# Nanobody side chains at the surface of L-xylulose reductase

The surface of L-xylulose reductase covered by this nanobody consisted largely of loops and neighboring helices. One part was polar, with basic, acidic and hydroxyl-bearing side chains close together. Another offered leucine and methionine side chains, along with backbone groups available for hydrogen bonding.

Target sequence: MELGLAGRRALVTGAGKGIGRSTVQALHAAGARVVAVSRTQADLDSLVRETQCPGIEPVCVDLGNWEATEKVLSSVGPVDFLVNNAGMALLQPFLEVTKEAFDTSFDVNLRAVMQVSQIIARGLIARGAAGAIVNVSSQASQRAVTNHSVYCSTKGALDMLTKVMALELGPHKIRVNAVNPTVVMTPMGQANWSDPHKAKAMLDRIPLGRFAEVENVVDTILFLLSDRSNMTTGATVPVDGGFLAT

Starting nanobody sequence: QVQLQESGGGLVQAGGSLRLSCAASGRTVRDLNMGWFRQAPGKEREFVATIIAKARVTYYTDSVKGRFTISRDNAKNTVYLQMNSLKPDDTAVYYCAADDEYAVGFFSEEDYSYWGQGTQVTVSS

Backbone model:
Amino acid sequence: MELGLAGRRALVTGAGKGIGRSTVQALHAAGARVVAVSRTQADLDSLVRETQCPGIEPVCVDLGNWEATEKVLSSVGPVDFLVNNAGMALLQPFLEVTKEAFDTSFDVNLRAVMQVSQIIARGLIARGAAGAIVNVSSQASQRAVTNHSVYCSTKGALDMLTKVMALELGPHKIRVNAVNPTVVMTPMGQANWSDPHKAKAMLDRIPLGRFAEVENVVDTILFLLSDRSNMTTGATVPVDGGFLAT
Amino acid sequence: QVQLQESGGGLVQAGGSLRLSCAASGRTVRDLNMGWFRQAPGKEREFVATIIAKARVTYYTDSVKGRFTISRDNAKNTVYLQMNSLKPDDTAVYYCAADDEYAVGFFSEEDYSYWGQGTQVTVSS
Repeated sequence: MELGLAGRRALVTGAGKGIGRSTVQALHAAGARVVAVSRTQADLDSLVRETQCPGIEPVCVDLGNWEATEKVLSSVGPVDFLVNNAGMALLQPFLEVTKEAFDTSFDVNLRAVMQVSQIIARGLIARGAAGAIVNVSSQASQRAVTNHSVYCSTKGALDMLTKVMALELGPHKIRVNAVNPTVVMTPMGQANWSDPHKAKAMLDRIPLGRFAEVENVVDTILFLLSDRSNMTTGATVPVDGGFLAT
Repeated sequence: QVQLQESGGGLVQAGGSLRLSCAASGRTVRDLNMGWFRQAPGKEREFVATIIAKARVTYYTDSVKGRFTISRDNAKNTVYLQMNSLKPDDTAVYYCAADDEYAVGFFSEEDYSYWGQGTQVTVSS
């Protein structure tokens, strides 16, 4: 399937690890130039070494900082595709949630998505160009998880923000969708779910009987960026083996 | 860009206590996720404890809960692991680790980008 991504320019946040890193690599392999945004310089350095320059443009910035984000990202030039993947999961029992954990989580998981999307969308509109945005949400936007009250709240809000962005940006030919993965078999996911009893409890609720691979999520992201999904906007697309259907 | 130096290891009798230190440079420990891992002879490196940037949230592996305490001293730019009620099974090289990314996980080596050289802890019976 030709996705038509070659020669286009994408920006990916949270690009240093996991889904974000693999998305950068897949976009680059598909012939796109990629602005890889991460807070962690060492991760960006390793990413550039593993891929050929000049296809990957590293940008080190703390997306939790409004002013720094505005300054750095306003100058990156034309971008056709945006993947909002930066996020964090601070786990606290509901009665022990701290103000700092709440504020930091919303700054990164929601406000940064809004701000980066504004920057990219304004650039697209000013150039009269079509574009696409994919927000990496979670099955936790729709399914409660113990100790995840803040995380679930940020992802629930992100699903609604996705719909409003699709509504308002559609007239400008900018599509906006979310992917909602469940447990993904990154090295982190493998470590967190290696306990057979914990894994069995979750797997019993997944119709396809297995956790997602990073590539499963990345394939859906690339499809939602491409013109192959040109009538898809405002969607929250599970990549969860059917978990949310049950 | 972030450099970490562990200290405070040594030989201690079972039931004793030891405090490990991890001095950081290049970044302030207030803004870093800071963790401790350990590796016993012939085993893979395993997670021990972490303290999360700004949120003051801590996590511990089950085998050390109630015995080990991770803490942070912003003035000295140092993270500590206070290890009480030590057992022979705690014998290992202890590594300090750090990361400045907003993270969805804290328990694996891949969650941390910066590593110290390690300090040996030996608990005699």

All structures and outcomes here came from prediction, and no affinity was measured. Residues were numbered sequentially along each chain, without an antibody numbering scheme.

In the starting model, the binder's CDR3 loop reached from the target's polar Lys17 and Ser38 to Asp43 across to its Met88 and Ala89, while CDR2 lay against target Leu90 to Gln92. Each mutant was built from, and compared with, the best design so far, called the incumbent.

## 1. Tyrosine 59 to histidine, phenylalanine 106 to isoleucine

Swapping tyrosine 59 to histidine and phenylalanine 106 to isoleucine was strongly disfavored by the calculation. Binder Tyr59 had rested on target Leu91 and hydrogen-bonded to its backbone, while binder Phe106 had covered target Leu90. The mutant could not be placed reliably, so its contacts were unknown. Smaller side chains may have covered these leucines poorly, but neither swap was tested alone. The starting design remained the incumbent.

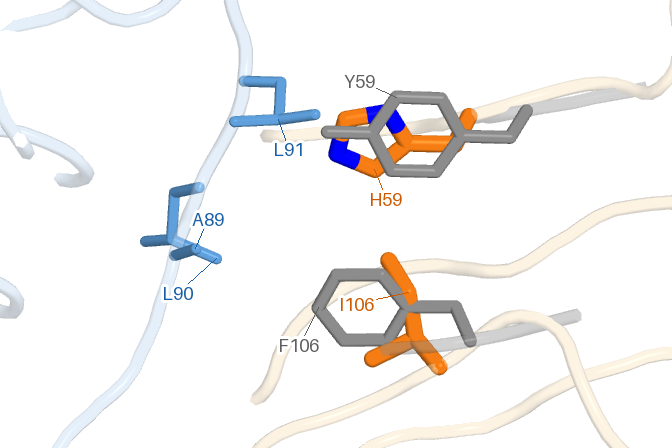
Tyrosine 59 to histidine and phenylalanine 106 to isoleucine, with old side chains gray, new ones orange, and target Ala89, Leu90 and Leu91 blue. Each close-up shows one of several predicted models, with close polar atoms joined by dashes; some don't hold up in repeat predictions, and the text doesn't count them.

## 2. Isoleucine 52 to arginine, aspartate 99 to serine

With isoleucine 52 changed to arginine and aspartate 99 to serine, predicted binding was weaker. Binder Ile52 had touched target Leu90, and binder Asp99 had formed a salt bridge with target Lys17, although near the target's acidic Asp43. No dependable pose emerged for the mutant, which was discarded. Putting a charge beside a leucine and removing an ion pair were both plausible costs.

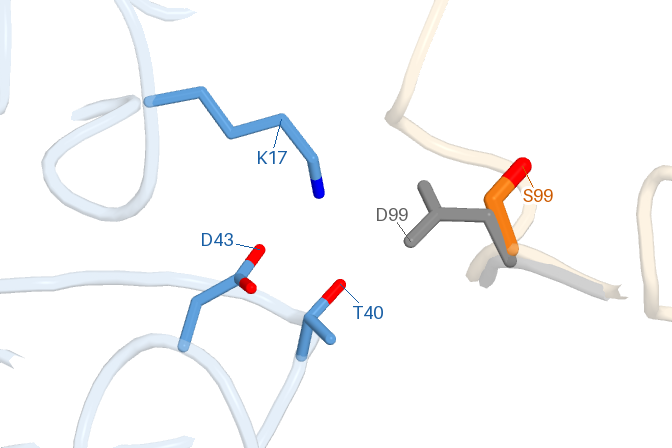
Aspartate 99 to serine, overlaid on the incumbent's pose, near target Lys17, Thr40 and Asp43.

## 3. Glutamate 101 to aspartate, phenylalanine 106 to tyrosine

Changing glutamate 101 to aspartate and phenylalanine 106 to tyrosine was computed to be favorable. The shorter acid kept hydrogen bonds to target Ser38 and, through its backbone, Thr40. It lost others and lay against target Arg39, near Asp43. Binder Tyr106 traded contact with target Leu90 for a hydrogen bond to the backbone of Ala89. The added hydroxyl may have helped, though the two effects could not be separated. Both swaps were carried forward.

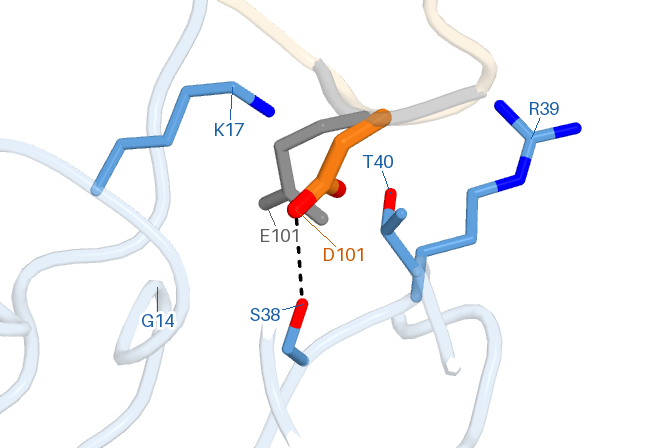
Glutamate 101 to aspartate among target Gly14, Lys17, Ser38, Arg39 and Thr40.

## 4. Valine 57 to alanine, aspartate 100 to glutamate

The calculation disfavored valine 57 to alanine combined with aspartate 100 to glutamate. Binder Ala57 only grazed target Gln92, where valine had packed, and Glu100 lost the side-chain hydrogen bond to target Thr40. Either loss might have outweighed a new contact between binder Ala55 and target Leu90. The incumbent stood.

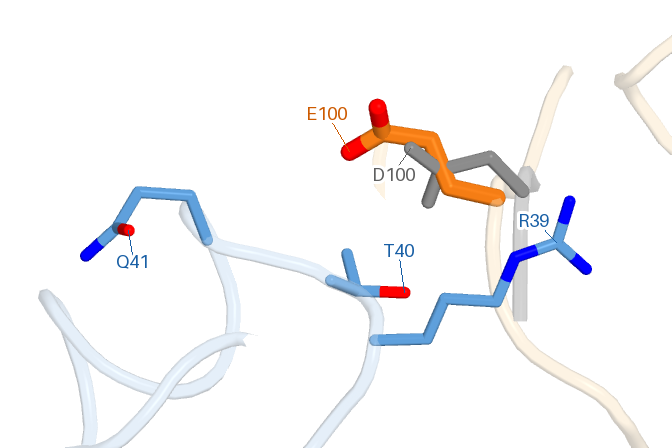
Aspartate 100 to glutamate beside target Arg39, Thr40 and Gln41.

## 5. Alanine 55 to valine, alanine 103 to glutamine

Swapping alanine 55 to valine and alanine 103 to glutamine gave stronger predicted binding. Binder Val55 reached target Glu100, whereas alanine had lacked a consistent partner. Binder Gln103 simply retained the backbone-to-backbone hydrogen bond with target Ala89. The contacts suggested a benefit from added packing at position 55, without isolating it. This mutant became the incumbent.

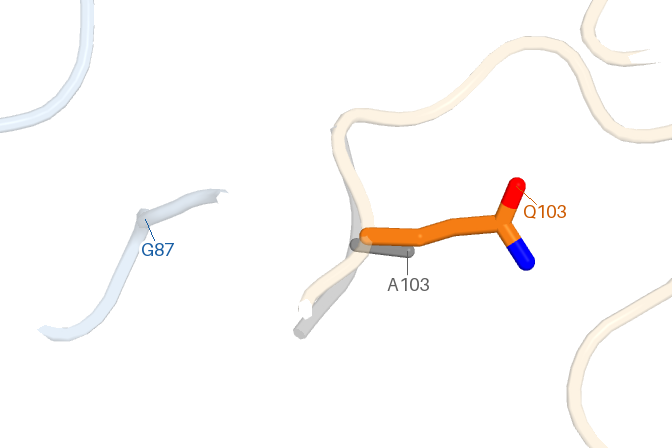
Alanine 103 to glutamine next to target Gly87.

## 6. Tyrosine 102 to leucine, aspartate 111 to isoleucine

Tyrosine 102 to leucine, together with aspartate 111 to isoleucine, was computed to be highly unfavorable. Binder Tyr102 had nestled among target Arg39, Asp62, Met88 and Val108, hydrogen-bonding to Asp62. Leucine, lacking both ring and hydroxyl, merely brushed target Gly87 and Met88. Binder Ile111 kept contact with target Met188 and added Lys17, but packing by binder Val57 and Val104 diminished. Losing the tyrosine seemed the likelier cause, and neither swap was kept.

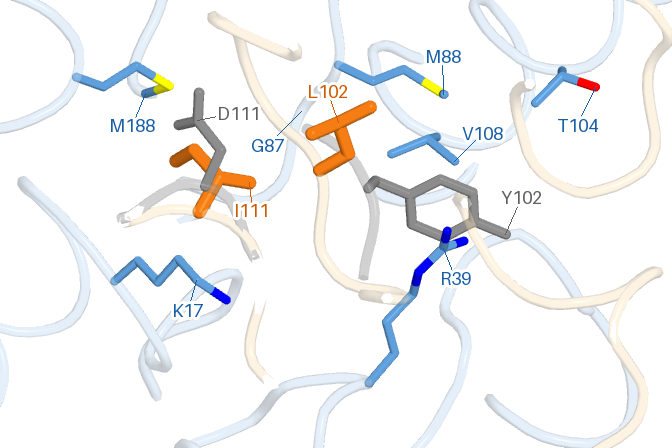
Tyrosine 102 to leucine and aspartate 111 to isoleucine, with target Lys17, Arg39, Gly87, Met88, Thr104, Val108 and Met188.

## 7. Aspartate 100 to serine

The single swap of aspartate 100 to serine was favored by the calculation. Serine preserved the hydrogen bonds to target Arg39 and Thr40 and made additional ones with both. Binder Asp99 gained a hydrogen bond to target Thr40, and binder Tyr114 one to the backbone of target Ala42. Binder Asp101 also no longer sat close to target Asp43. A small, neutral hydroxyl probably let this acidic stretch of CDR3 settle more comfortably. Ser100 joined the incumbent.

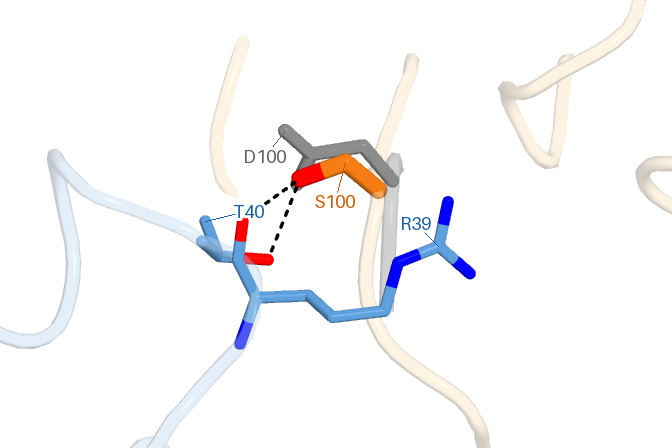
Aspartate 100 to serine beside target Arg39 and Thr40.

## 8. Aspartate 111 to glutamate

Lengthening aspartate 111 to glutamate weakened predicted binding. Aspartate had made only glancing contact with target Lys17 and Met188, and glutamate skimmed Lys17 alone. So small a difference did not explain the result. Asp111 stayed in the binder.

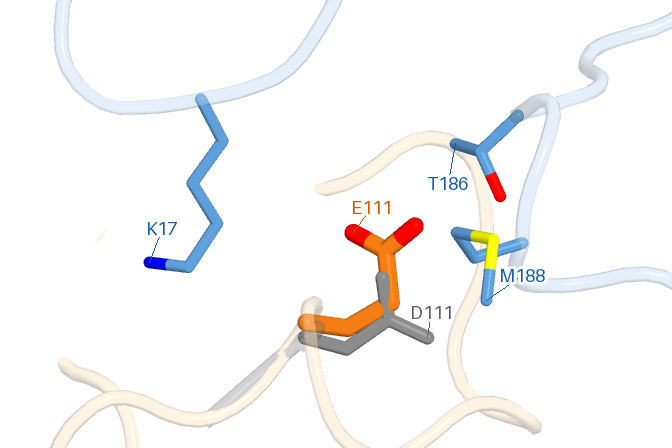
Aspartate 111 to glutamate near target Lys17, Thr186 and Met188.

## 9. Valine 104 to glutamate

Changing valine 104 to glutamate was computed to be favorable. Valine had lain against target Met88 and Ala89. Glutamate kept both contacts, extended to target Gly87 and Tyr151, hydrogen-bonded to that tyrosine and formed a salt bridge with target Lys155. Its methylene groups apparently preserved the packing while its carboxylate reached polar partners beyond. The mutant became the incumbent.

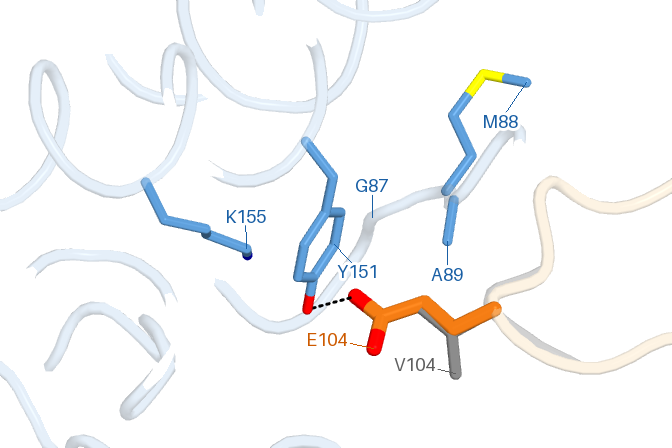
Valine 104 to glutamate among target Gly87, Met88, Ala89, Tyr151 and Lys155.

## 10. Valine 55 to glutamate, glutamate 110 to tryptophan

After valine 55 was swapped to glutamate and glutamate 110 to tryptophan, predicted binding was much weaker. Binder Glu55 still touched target Leu90 and Glu100, but an acid probably suited those nonpolar and acidic neighbors poorly. Binder Trp110 gave up the contact with target Pro187 and scarcely reached Lys17. Either swap could have been responsible, and both were dropped.

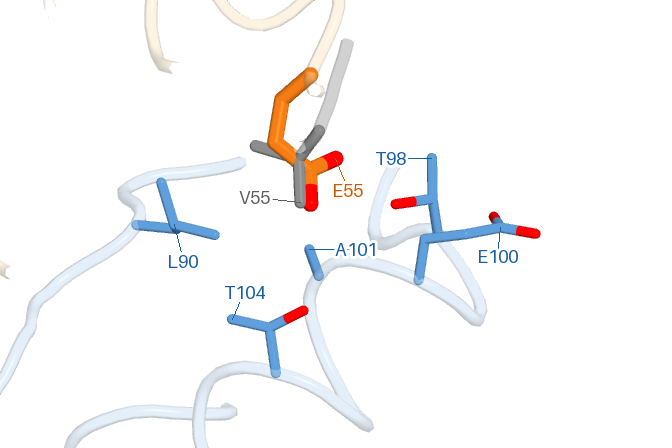
Valine 55 to glutamate near target Leu90, Thr98, Glu100, Ala101 and Thr104.

## 11. Isoleucine 52 to leucine, serine 108 to tyrosine

The pairing of isoleucine 52 to leucine with serine 108 to tyrosine was disfavored by the calculation. Leucine maintained contact with target Leu90. Where serine had hardly met the target, tyrosine leaned on its Met188 and hydrogen-bonded to its Asn192. Binder Tyr102 also gained a hydrogen bond to target Arg39. These apparent gains left the outcome unexplained, and the incumbent was retained.

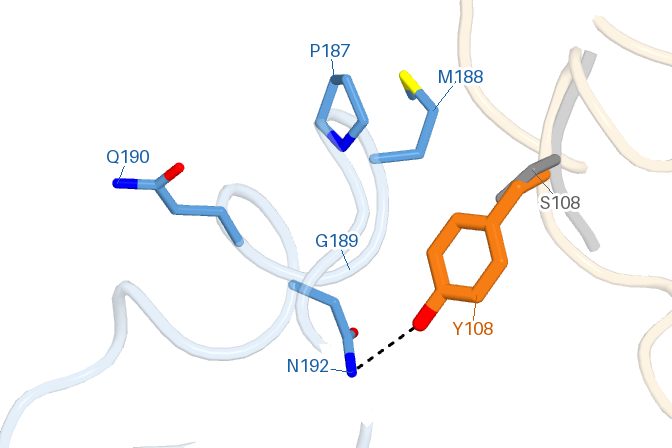
Serine 108 to tyrosine alongside target Pro187, Met188, Gly189, Gln190 and Asn192.

## 12. Serine 100 to glycine, tyrosine 114 to lysine

Swapping serine 100 to glycine and tyrosine 114 to lysine was computed to be very unfavorable. Glycine kept only a backbone hydrogen bond to target Arg39, and lysine lost the tyrosine's hold on target Thr40 and Ala42. Binder Asp99 also let go of Thr40, and binder Asp101 again approached target Asp43. This polar network seemed to have loosened, despite a new salt bridge from binder Arg56 to target Glu100. The mutant was set aside.

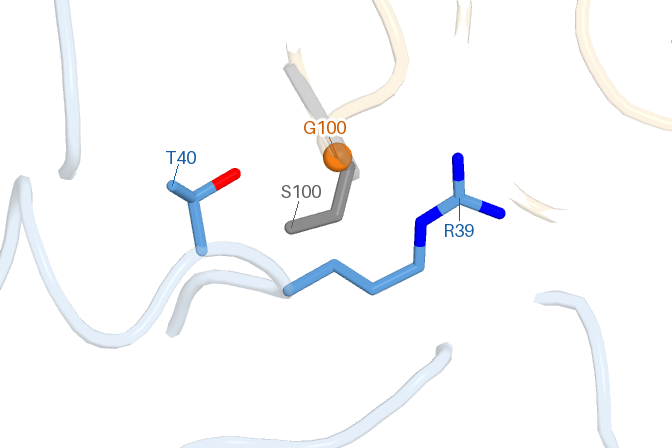
Serine 100 to glycine beside target Arg39 and Thr40.

## 13. Isoleucine 52 to lysine, serine 100 to tyrosine

Isoleucine 52 to lysine plus serine 100 to tyrosine made predicted binding far weaker. Lysine still touched target Leu90, though it brought a charge to a nonpolar contact. Tyrosine lay against target Arg39 and Thr40 without serine's side-chain hydrogen bonds. Binder Asp99 lost target Thr40, and binder Asp101 neared target Asp43. Bulk at binder position 100, charge at 52, or both may have mattered. The incumbent was unchanged.

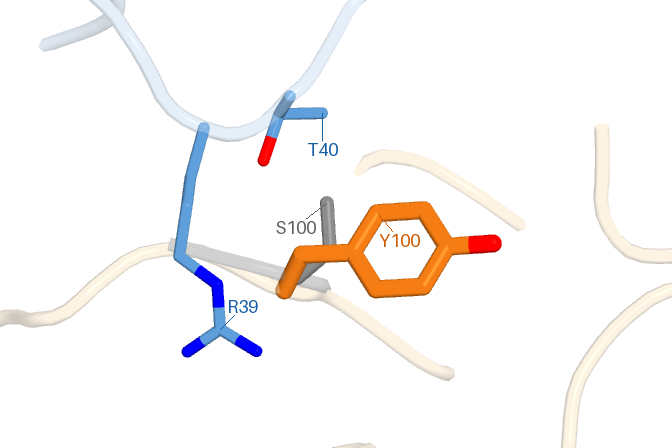
Serine 100 to tyrosine beside target Arg39 and Thr40.

## 14. Tyrosine 114 to phenylalanine

Changing tyrosine 114 to phenylalanine was disfavored by the calculation. The ring still rested on target Thr40 and Ala42, but the hydrogen bond to the Ala42 backbone vanished, as did binder Asp99's contacts with Thr40. Although binder Tyr102 gained a hydrogen bond to target Arg39, this lone swap suggested that the missing hydroxyl mattered more. Tyrosine was kept.

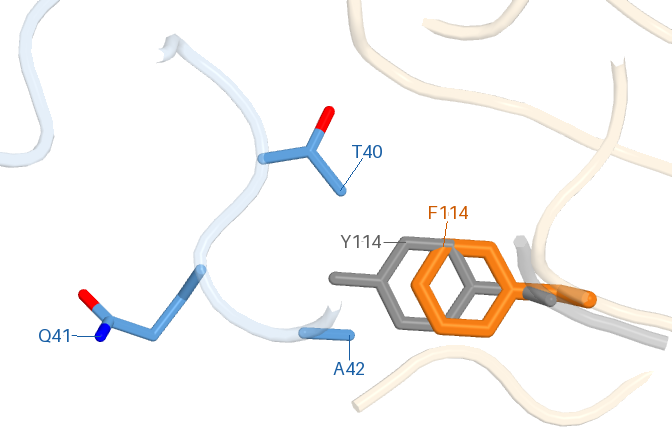
Tyrosine 114 to phenylalanine next to target Thr40, Gln41 and Ala42.

## 15. Serine 100 to aspartate, phenylalanine 107 to serine

Returning serine 100 to aspartate while swapping phenylalanine 107 to serine was computed to be unfavorable. Aspartate still hydrogen-bonded to target Thr40, but binder positions 100 and 101 both lost their bonds to the backbone of target Arg39. Binder Asp99 again lost Thr40, and binder Asp101 drew near target Asp43. Binder Ser107 forfeited only a faint contact with target Ala191. Given mutant 7, the aspartate was the likelier cause. Neither swap was adopted.

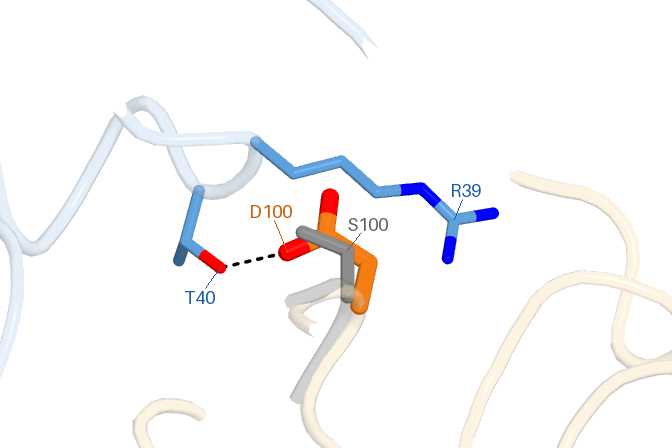
Serine 100 to aspartate beside target Arg39 and Thr40.

## What the target wanted from a binder

The best design was mutant 9, with far stronger predicted binding than the start. It carried alanine 55 to valine, aspartate 100 to serine, glutamate 101 to aspartate, alanine 103 to glutamine, valine 104 to glutamate and phenylalanine 106 to tyrosine.

Final nanobody sequence: QVQLQESGGGLVQAGGSLRLSCAASGRTVRDLNMGWFRQAPGKEREFVATIIAKVRVTYYTDSVKGRFTISRDNAKNTVYLQMNSLKPDDTAVYYCAADSDYQEGYFSEEDYSYWGQGTQVTVSS

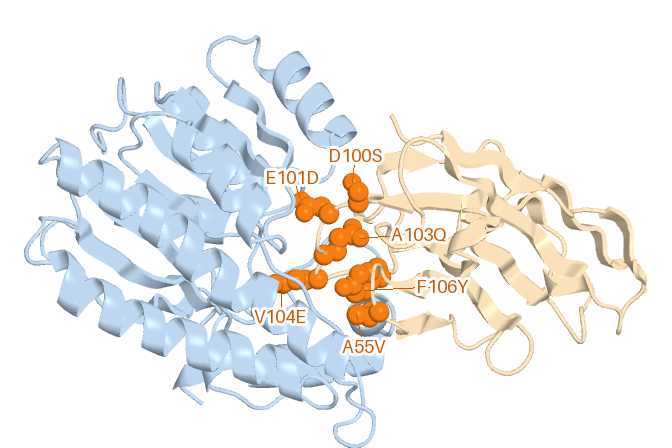
The final complex, with the target pale blue, the binder pale orange and side chains differing from the start as orange spheres.

The predictions favored an interface carried mainly by CDR3. Single swaps gave the clearest evidence: a small hydroxyl side chain at binder position 100 for target Arg39 and Thr40, glutamate at 104 for target Tyr151 and Lys155, tyrosine at 114 for the backbone of target Ala42, and aspartate over glutamate at 111.

Paired swaps gave less certain support to binder Tyr102 against target Asp62 and Met88, binder Asp99 opposite target Lys17, and binder Asp101 beside target Ser38. Along target Ala89 to Leu91, the predictions favored designs with branched nonpolar side chains at binder positions 52 and 55 and tyrosines at 59 and 106.

The calculations argued against charge at binder positions 52 and 55, against an acid, glycine or a bulky ring at 100, and against removing tyrosines whose hydroxyls had partners on the target.